# Side-chain substitutions in a minibinder for ribonuclease VapC

The starting design is an 86-residue helical minibinder that rests its second and third helices against the target, ribonuclease VapC from Actinomycetes. Every structure and binding effect described here is a computational prediction and may be mistaken.

Target sequence: MSSALLDTSALINAVDADAVEELPFDRLFISSLSYAELRLGLVTARDVRTLRQRSRRIESIERSFGRGLPFDDACALEYEQLVQLSVDHGLSARSHTVDRMIAAVAVAHEIPLVTSNGSDVRGLESVLDIVVL

Starting binder sequence: PPELMTEEQIEEVIAILRRGAERLPDSPELRYLLQFFVRLREQYRDGLPPGADVERMLRRFENLARRHADNPAYAEVAREAAAVLR

A model of the two together, with the target as the first chain:
Amino acid sequence: MSSALLDTSALINAVDADAVEELPFDRLFISSLSYAELRLGLVTARDVRTLRQRSRRIESIERSFGRGLPFDDACALEYEQLVQLSVDHGLSARSHTVDRMIAAVAVAHEIPLVTSNGSDVRGLESVLDIVVL
Amino acid sequence: PPELMTEEQIEEVIAILRRGAERLPDSPELRYLLQFFVRLREQYRDGLPPGADVERMLRRFENLARRHADNPAYAEVAREAAAVLR
Repeated sequence: MSSALLDTSALINAVDADAVEELPFDRLFISSLSYAELRLGLVTARDVRTLRQRSRRIESIERSFGRGLPFDDACALEYEQLVQLSVDHGLSARSHTVDRMIAAVAVAHEIPLVTSNGSDVRGLESVLDIVVL
Repeated sequence: PPELMTEEQIEEVIAILRRGAERLPDSPELRYLLQFFVRLREQYRDGLPPGADVERMLRRFENLARRHADNPAYAEVAREAAAVLR
């Protein structure tokens, strides 16, 4: 049974394209951090049409995925090591913070990460299977 | 409930990873794993360790060998670590 974790970028793109079922995995997960990022989009929406669109997207995702995988203490340990790995490869410790936290959830569960933005997780390929859409 | 690694198992895995890192000094993944287990050992000293699940760690070493199938030194590290955890 193949599983994967969608990061927020892949989640939005797959949902907006109605393409979640086309992904080559038996079970798809998302993180509670992706829900946090989606809900930030409600606060930052600049007009009513955008707010409605983002709200409807969250409702659709909740129906499809339910609860997200939590970012817990095991994930925090992985996160420290992922940032260290990124720094060892010359990347900034302070960039892509939420993306790296989501990657830590995937590492802690030993499942691939699916992303639309491979650049956000560059350098992590030695410890994490990354699938770029 | 998940089976947790013992402190003795963590120490043995650290020793395996240090020897592996001597054979593969440019391996970022072995450096990652060694640092991870050193931090895990520190958490044992401070209380109940997160992420000490035997099943997850066995899967982690299986993935190490798979990602580096072209270099048998990784498979040797994975085999030694799996033997400690089983």

The binder's helix 2 lies along the target helix bearing Leu77, Glu78 and Gln81, while helix 3 presents arginines to an acidic area that includes target Glu110 and Asp129. Each trial modifies the best design so far, called the template, and is compared with it. Substituted residues always belong to the binder.

## Trial 1: Aspartate in place of Glu11, glutamate in place of Pro28

Problem: Glu11, in helix 1, has no lasting target contact. Pro28, in helix 2, rests against target Ser126. Categorise this pair's predicted effect: affinity-enhancing, affinity-reducing, or affinity-neutral.

Solution: Affinity-reducing, as predicted, so the template stays. The variant cannot be placed reliably on the target, leaving no contacts to explain the result or single out either substitution.

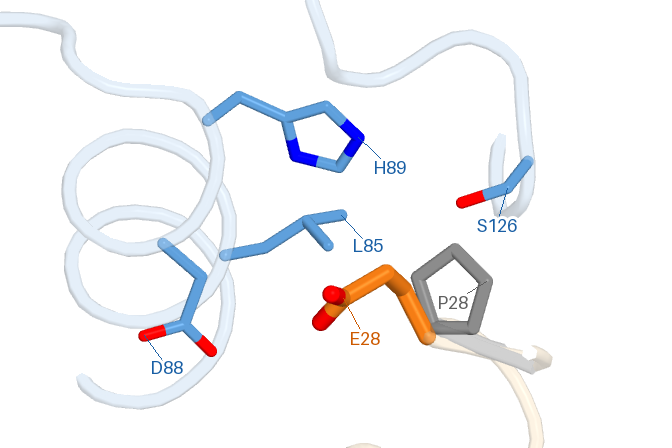
Glutamate in place of Pro28, overlaid on the template's pose near target Leu85, His89 and Ser126, with the old side chain gray, the new one orange and target residues blue. Each close-up shows one of several predicted models, with close polar atoms joined by dashes; only those that persist from model to model count as bonds in the text.

## Trial 2: Threonine in place of Arg31, lysine in place of Arg56, tryptophan in place of Arg60

Problem: Arg31, in helix 2, grazes target Asp88. In helix 3, Arg56 hydrogen-bonds to the target's Ala108 backbone, while Arg60 forms salt bridges with target Glu78 and Glu110 and hydrogen-bonds to the Val107 backbone. Is this variant a weaker or stronger predicted partner?

Solution: Weaker, the prediction suggests, with no dependable binding position. Tryptophan cannot supply the charge that pairs Arg60 with the glutamates, a plausible cost, though the other substitutions may contribute.

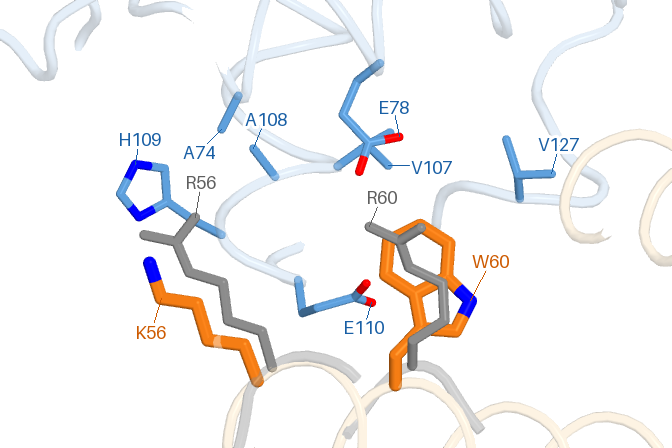
Tryptophan in place of Arg60 and lysine in place of Arg56, overlaid on the template's pose near target Glu78, Ala108 and Glu110.

## Trial 3: Methionine in place of Pro50, methionine in place of Arg66, tyrosine in place of Arg67

Problem: Pro50 lies in a loop without steady target contact. Arg66 and Arg67, in helix 3, pair with target Asp129, and Arg67 also touches Val127. Is modelled binding tightened or loosened?

Solution: Loosened, by the look of the model, and the docking is uncertain. Removing both positive charges beside Asp129 may matter, as may freeing the loop from proline's constraint.

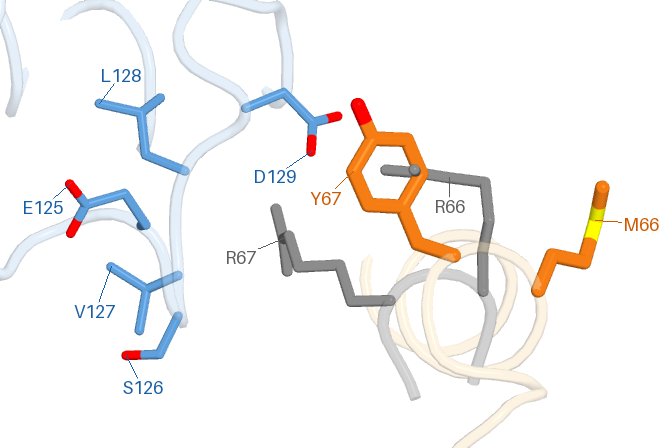
Tyrosine in place of Arg67 and methionine in place of Arg66, overlaid on the template's pose near target Val127 and Asp129.

## Trial 4: Glutamate in place of Pro28, leucine in place of Phe36

Problem: Pro28 touches target Ser126, and Phe36, further along helix 2, lies against target Leu77, Glu78 and Gln81. Does this pair improve predicted binding?

Solution: No, it makes predicted binding worse. Leucine is hydrophobic but offers less surface than phenylalanine. Without a trustworthy model of the complex, the loss cannot be traced to either position.

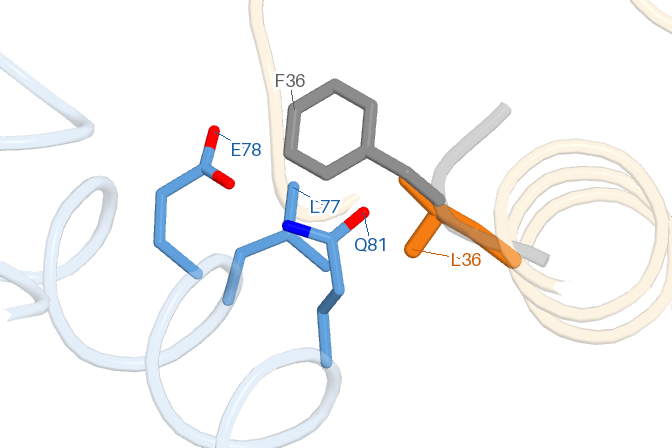
Leucine in place of Phe36, beside target Leu77, Glu78 and Gln81.

## Trial 5: Proline in place of Phe36, lysine in place of Arg60

Problem: Phe36 covers target Leu77, and Arg60 bridges target Glu78 and Glu110. Is this pair expected to enhance affinity, reduce it, or be neutral?

Solution: It is expected to reduce affinity, and no convincing arrangement emerges. Proline tends to disrupt a helix. Lysine keeps the charge but lacks arginine's broad hydrogen-bonding group, so either could be responsible.

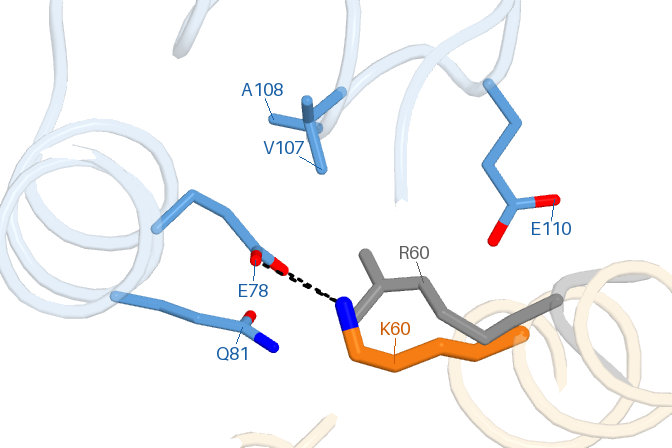
Lysine in place of Arg60, near target Glu78, Val107 and Glu110.

## Trial 6: Leucine in place of Phe36, glutamine in place of Arg60

Problem: The same residues change: Phe36 against the target helix, and Arg60 between the target glutamates. Is this variant a weaker or stronger partner in the model?

Solution: Weaker, it appears from the model, with its placement in doubt. Glutamine can hydrogen-bond but cannot form salt bridges, which may matter at this acidic site. Leucine's share is unknown.

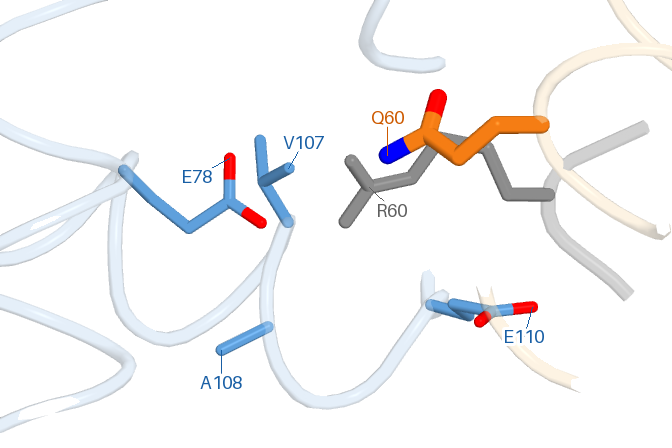
Glutamine in place of Arg60, near target Glu78, Val107 and Glu110.

## Trial 7: Glutamine in place of Pro28

Problem: Pro28 sits early in helix 2, against target Ser126. With glutamine there, is predicted binding tightened or loosened?

Solution: Loosened, according to the prediction, and the binder finds no settled position. Proline often suits the start of a helix, and glutamine perhaps offers too little in exchange, but no contacts are available to test that idea.

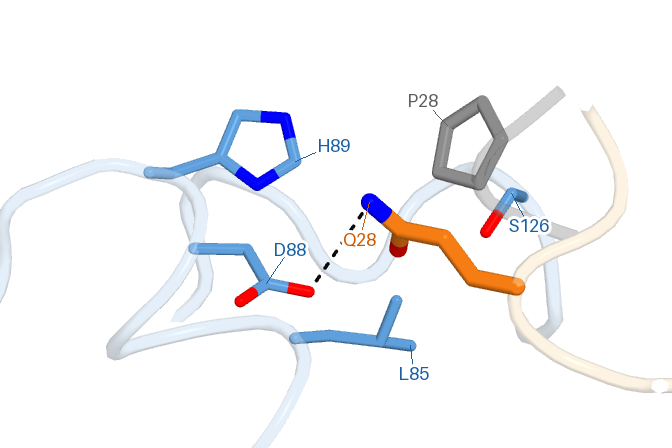
Glutamine in place of Pro28, near target Leu85, His89 and Ser126.

## Trial 8: Aspartate in place of Glu29, glutamate in place of Pro50, tyrosine in place of Arg56

Problem: Glu29, in helix 2, touches target Ser126 and Val127. Pro50 makes no steady contact, and Arg56 bonds to the target's Ala108 backbone. Does this set improve computed binding?

Solution: No, computed binding worsens and the complex is poorly defined. The variant shortens one contacting side chain and becomes more negative opposite an acidic surface. Either might be unfavorable.

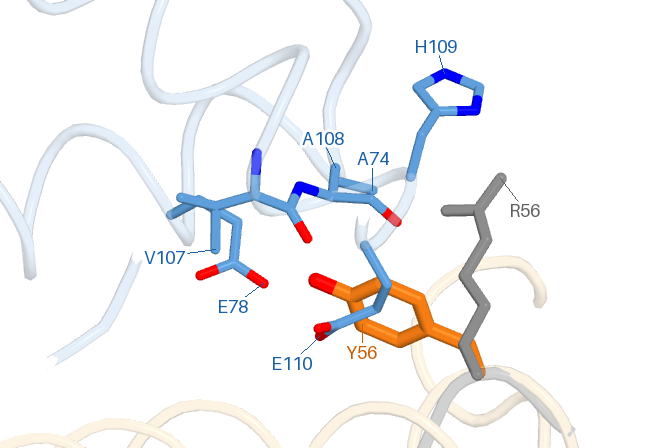
Tyrosine in place of Arg56, overlaid on the template's pose near target Ala74, Ala108 and His109.

## Trial 9: Alanine in place of Gln35, glutamine in place of Arg67

Problem: Gln35, in helix 2, brushes target Gln81 and Gln84. Arg67 touches target Val127 and pairs with Asp129. Categorise the predicted effect: affinity-enhancing, affinity-reducing, or affinity-neutral.

Solution: Affinity-reducing in the prediction, with no reliable docking. Losing positive charge near Asp129 is a possible cause, although its effect cannot be separated from the alanine's.

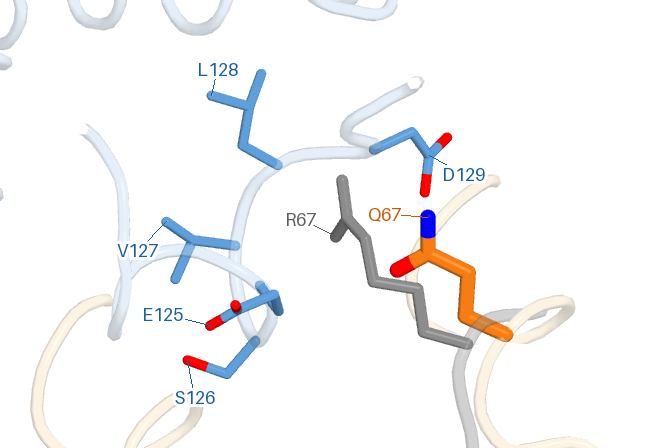
Glutamine in place of Arg67, overlaid on the template's pose near target Val127 and Asp129.

## Trial 10: Isoleucine in place of Leu48

Problem: Leu48 lies in the loop between helices 2 and 3, without sustained target contact. Is the isoleucine variant a weaker or stronger predicted partner?

Solution: Weaker, as modelled, and its position is uncertain, so the starting design remains the template. Contacts do not explain this. Isoleucine branches closer to the backbone and might alter the loop's shape.

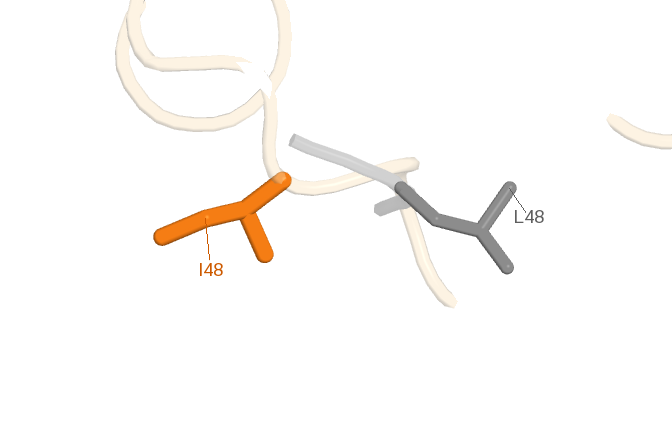
Isoleucine in place of Leu48, overlaid on the template's pose, with no target residue near enough to draw.

## Trial 11: Glutamate in place of Pro28, threonine in place of Asp53

Problem: Pro28 rests against target Ser126, while the loop residue Asp53 has no lasting target contact. Is modelled binding tightened or loosened?

Solution: Greatly tightened, by the look of the model, and this variant becomes the template. Glu28 reaches target Leu85, His89 and Ser126, hydrogen-bonding to the histidine and serine. Thr53 makes no steady contact.

Glutamate's length and hydrogen-bond acceptors seem to suit this site, yet it also appears in the less favorable variants of trials 1 and 4. Its value may depend on its companions, or threonine may help by reshaping the loop or removing a negative charge. Neither earns the credit alone.

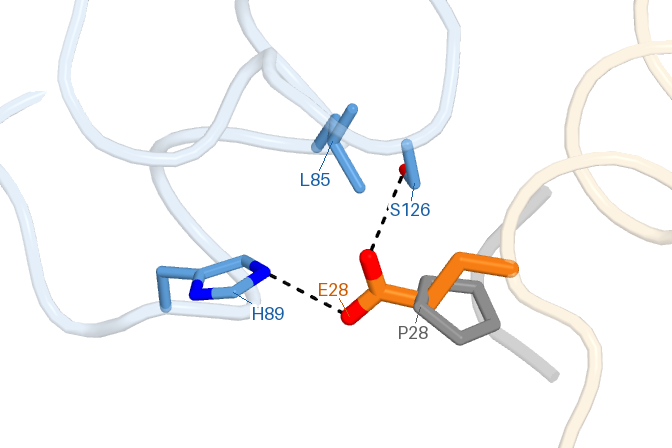
Glutamate in place of Pro28, beside target Leu85, His89 and Ser126.

## Trial 12: Leucine in place of Phe36, lysine in place of Arg67

Problem: In the current template, Phe36 lies against target Leu77, Glu78 and Gln81, and Arg67 forms salt bridges with target Glu110 and Asp129. Does this pair improve predicted binding?

Solution: No, it is predicted to be roughly neutral, and the template is unchanged. Leu36 touches the same residues as phenylalanine, while Lys67 gives up the salt bridges and only grazes target Ser126. Neither the ring nor those bridges seems essential in this background.

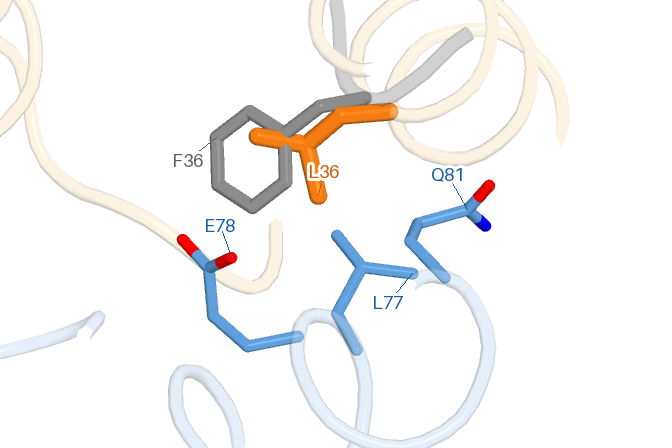
Leucine in place of Phe36, with target Leu77, Glu78 and Gln81.

## Trial 13: Valine in place of Ala52, methionine in place of Arg56, lysine in place of Arg67

Problem: The loop residue Ala52 has no steady target contact. Arg56 now only skims target Ala74, Ala108, His109 and Glu110, and Arg67 pairs with Glu110 and Asp129. Is this set expected to enhance affinity, reduce it, or be neutral?

Solution: It is expected to enhance affinity, and all three substitutions enter the template. Val52 settles against target Ala74, and binder Pro50 now meets target Asp73. Met56 brushes target Ala108, and Lys67 brushes Ser126. Valine's extra nonpolar bulk plausibly draws the loop into the interface, though its contribution is not isolated.

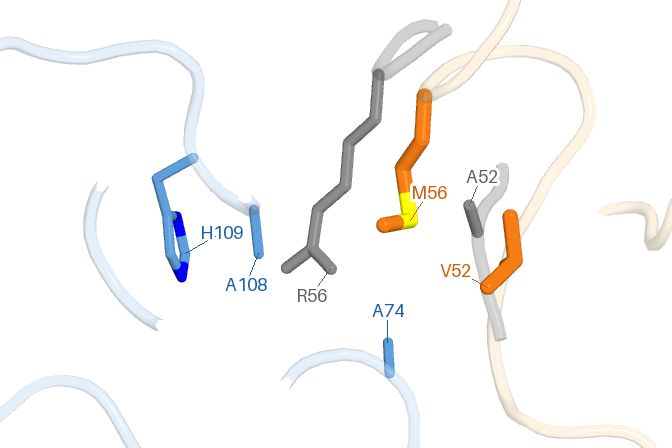
Methionine in place of Arg56 and valine in place of Ala52, near target Ala74, Ala108 and His109.

## Trial 14: Valine in place of Ala75

Problem: The binder's Ala75, in helix 4, makes no steady contact with the target. Is the valine variant a weaker or stronger predicted partner?

Solution: Stronger, the prediction suggests, and it becomes the template. Val75 makes no steady contact either, but binder Arg60 regains its hydrogen bond to the target's Val107 backbone, and Lys67 gains one to the Ser126 backbone. The effect seems indirect, perhaps through internal packing that positions helix 3.

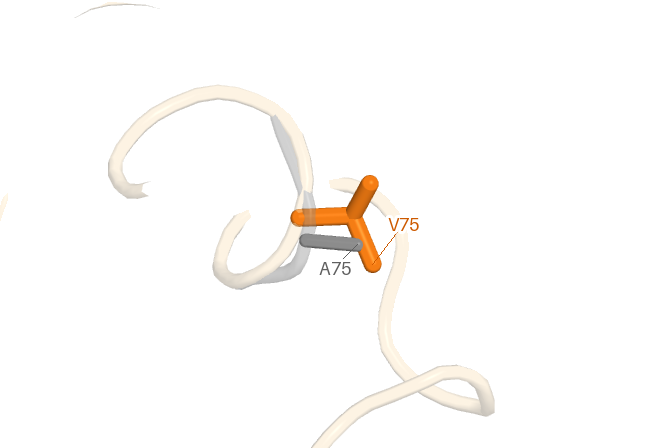
Valine in place of Ala75, with no target residue near enough to draw.

## Trial 15: Isoleucine in place of Leu40, tyrosine in place of Arg59

Problem: Leu40, in helix 2, presses against target Leu77. Arg59, in helix 3, lightly touches target Ala108, His109 and Glu110. Is computed binding tightened or loosened?

Solution: Loosened, going by the computation, so the template stays. Ile40 only grazes Leu77, Tyr59 leans on Glu110, and binder Pro50 shifts from target Asp73 to Leu77. A poorer hydrophobic fit, or less positive charge near Glu110, could explain the loss.

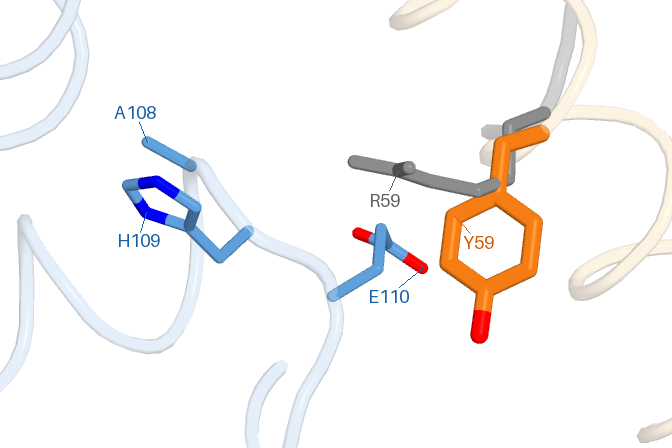
Tyrosine in place of Arg59, near target Ala108, His109 and Glu110.

## Trial 16: Glutamate in place of Val52

Problem: Val52, in the binder's loop, sits against target Ala74. Does glutamate here improve predicted binding?

Solution: No, it makes predicted binding much worse, and no credible complex emerges. This lone substitution puts a carboxylate at a nonpolar contact close to target Asp73. Repulsion and the cost of burying a charge are likely reasons.

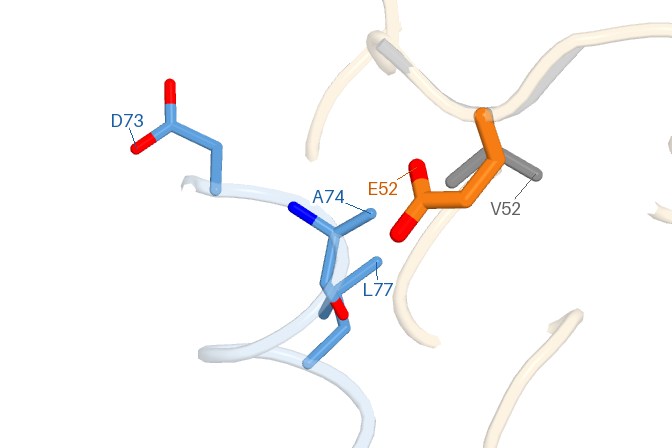
Glutamate in place of Val52, overlaid on the template's pose near target Asp73, Ala74 and Leu77.

## Trial 17: Phenylalanine in place of Tyr32, leucine in place of Gln43, asparagine in place of Arg60

Problem: In helix 2, Tyr32 hydrogen-bonds to target Glu78 and nestles among Gln81, Leu82 and Val127, while Gln43 skims target Leu77. Arg60 binds target Glu78, Glu110 and the Val107 backbone. Categorise the predicted effect: affinity-enhancing, affinity-reducing, or affinity-neutral.

Solution: Strongly affinity-reducing, as predicted, with no secure placement. Phenylalanine lacks tyrosine's hydroxyl, and asparagine is short and uncharged. Together they probably leave Glu78 without its binder partners, though no single substitution can be blamed.

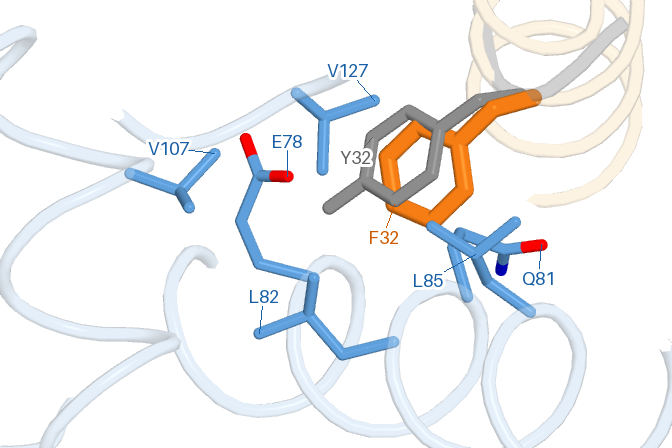
Phenylalanine in place of Tyr32, overlaid on the template's pose near target Glu78, Gln81, Leu82 and Val127.

## Trial 18: Leucine in place of Gln35, glutamine in place of Arg59

Problem: Gln35 brushes target Gln81 and Gln84, and Arg59 brushes target Ala108, His109 and Glu110. Is this variant a weaker or stronger partner in the model?

Solution: Weaker, it appears from the model. Leu35 just reaches Gln81, Gln59 has no steady contact, and binder Pro49 takes over from Pro50 against target Asp73. These small shifts explain little, but as in trial 15, Arg59's charge may be missed.

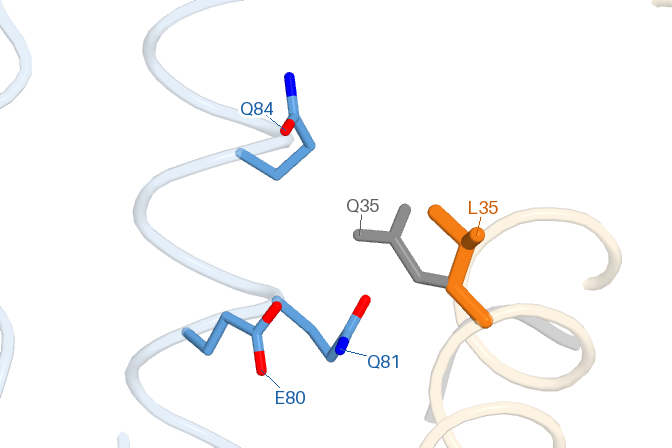
Leucine in place of Gln35, near target Glu80, Gln81 and Gln84.

## Trial 19: Leucine in place of Glu28, arginine in place of Phe36, threonine in place of Lys67

Problem: Glu28 hydrogen-bonds to target His89 and Ser126, Phe36 covers target Leu77, and Lys67 bonds to the target's Ser126 backbone. Is predicted binding tightened or loosened?

Solution: Greatly loosened, according to the prediction, and the binder cannot be positioned with confidence. Leucine's side chain cannot hydrogen-bond, arginine brings charge to a hydrophobic contact, and threonine is probably too short to reach Ser126. Any of these could contribute.

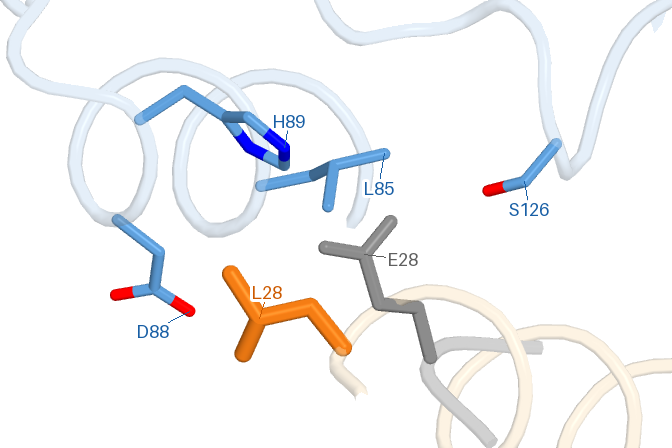
Leucine in place of Glu28, near target Leu85, His89 and Ser126.

## The final design

The best design is the template from trial 14, with a confidently modelled interface and far better predicted binding than the start. It carries Glu28, Val52, Thr53, Met56, Lys67 and Val75.

Final binder sequence: PPELMTEEQIEEVIAILRRGAERLPDSEELRYLLQFFVRLREQYRDGLPPGVTVEMMLRRFENLARKHADNPAYVEVAREAAAVLR

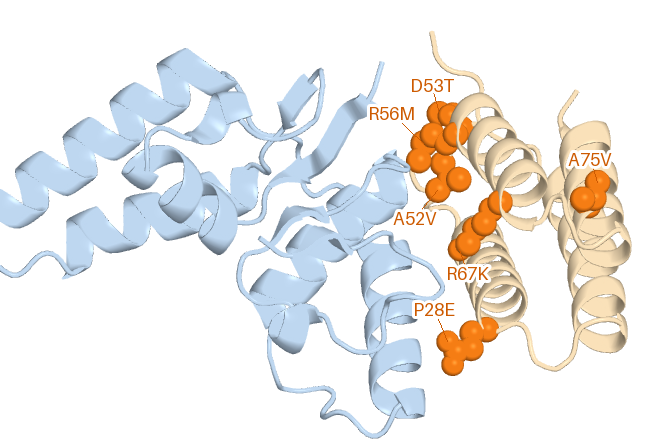
The whole final complex, with the target pale blue, the binder pale orange and side chains that differ from the start as orange spheres.

## What this target wants from a binder

Along binder helix 2, the predictions favor hydrophobic side chains at positions 36 and 40 against target Leu77. Phenylalanine serves at 36, with leucine apparently tolerated in one background. Polar contacts flank them: Glu28 with target His89 and Ser126, Tyr32 with Glu78, and Arg39 with Glu80, although position 39 is never varied.

On helix 3, they favor arginine at 60, bridging target Glu78 and Glu110, with Asn63 also bonding to Glu110. Every variant replacing Arg60 fares worse, though each carries other substitutions. Lysine at 67 can reach the target's Ser126 backbone. They also favor a compact nonpolar residue at loop position 52 against target Ala74, and valine at binder position 75, away from the interface.

The clearest thing the predictions disfavor is negative charge at position 52. More tentatively, they argue against proline or arginine at 36, removing the positive charge at 59, and stripping away the binder's partners for target Glu78.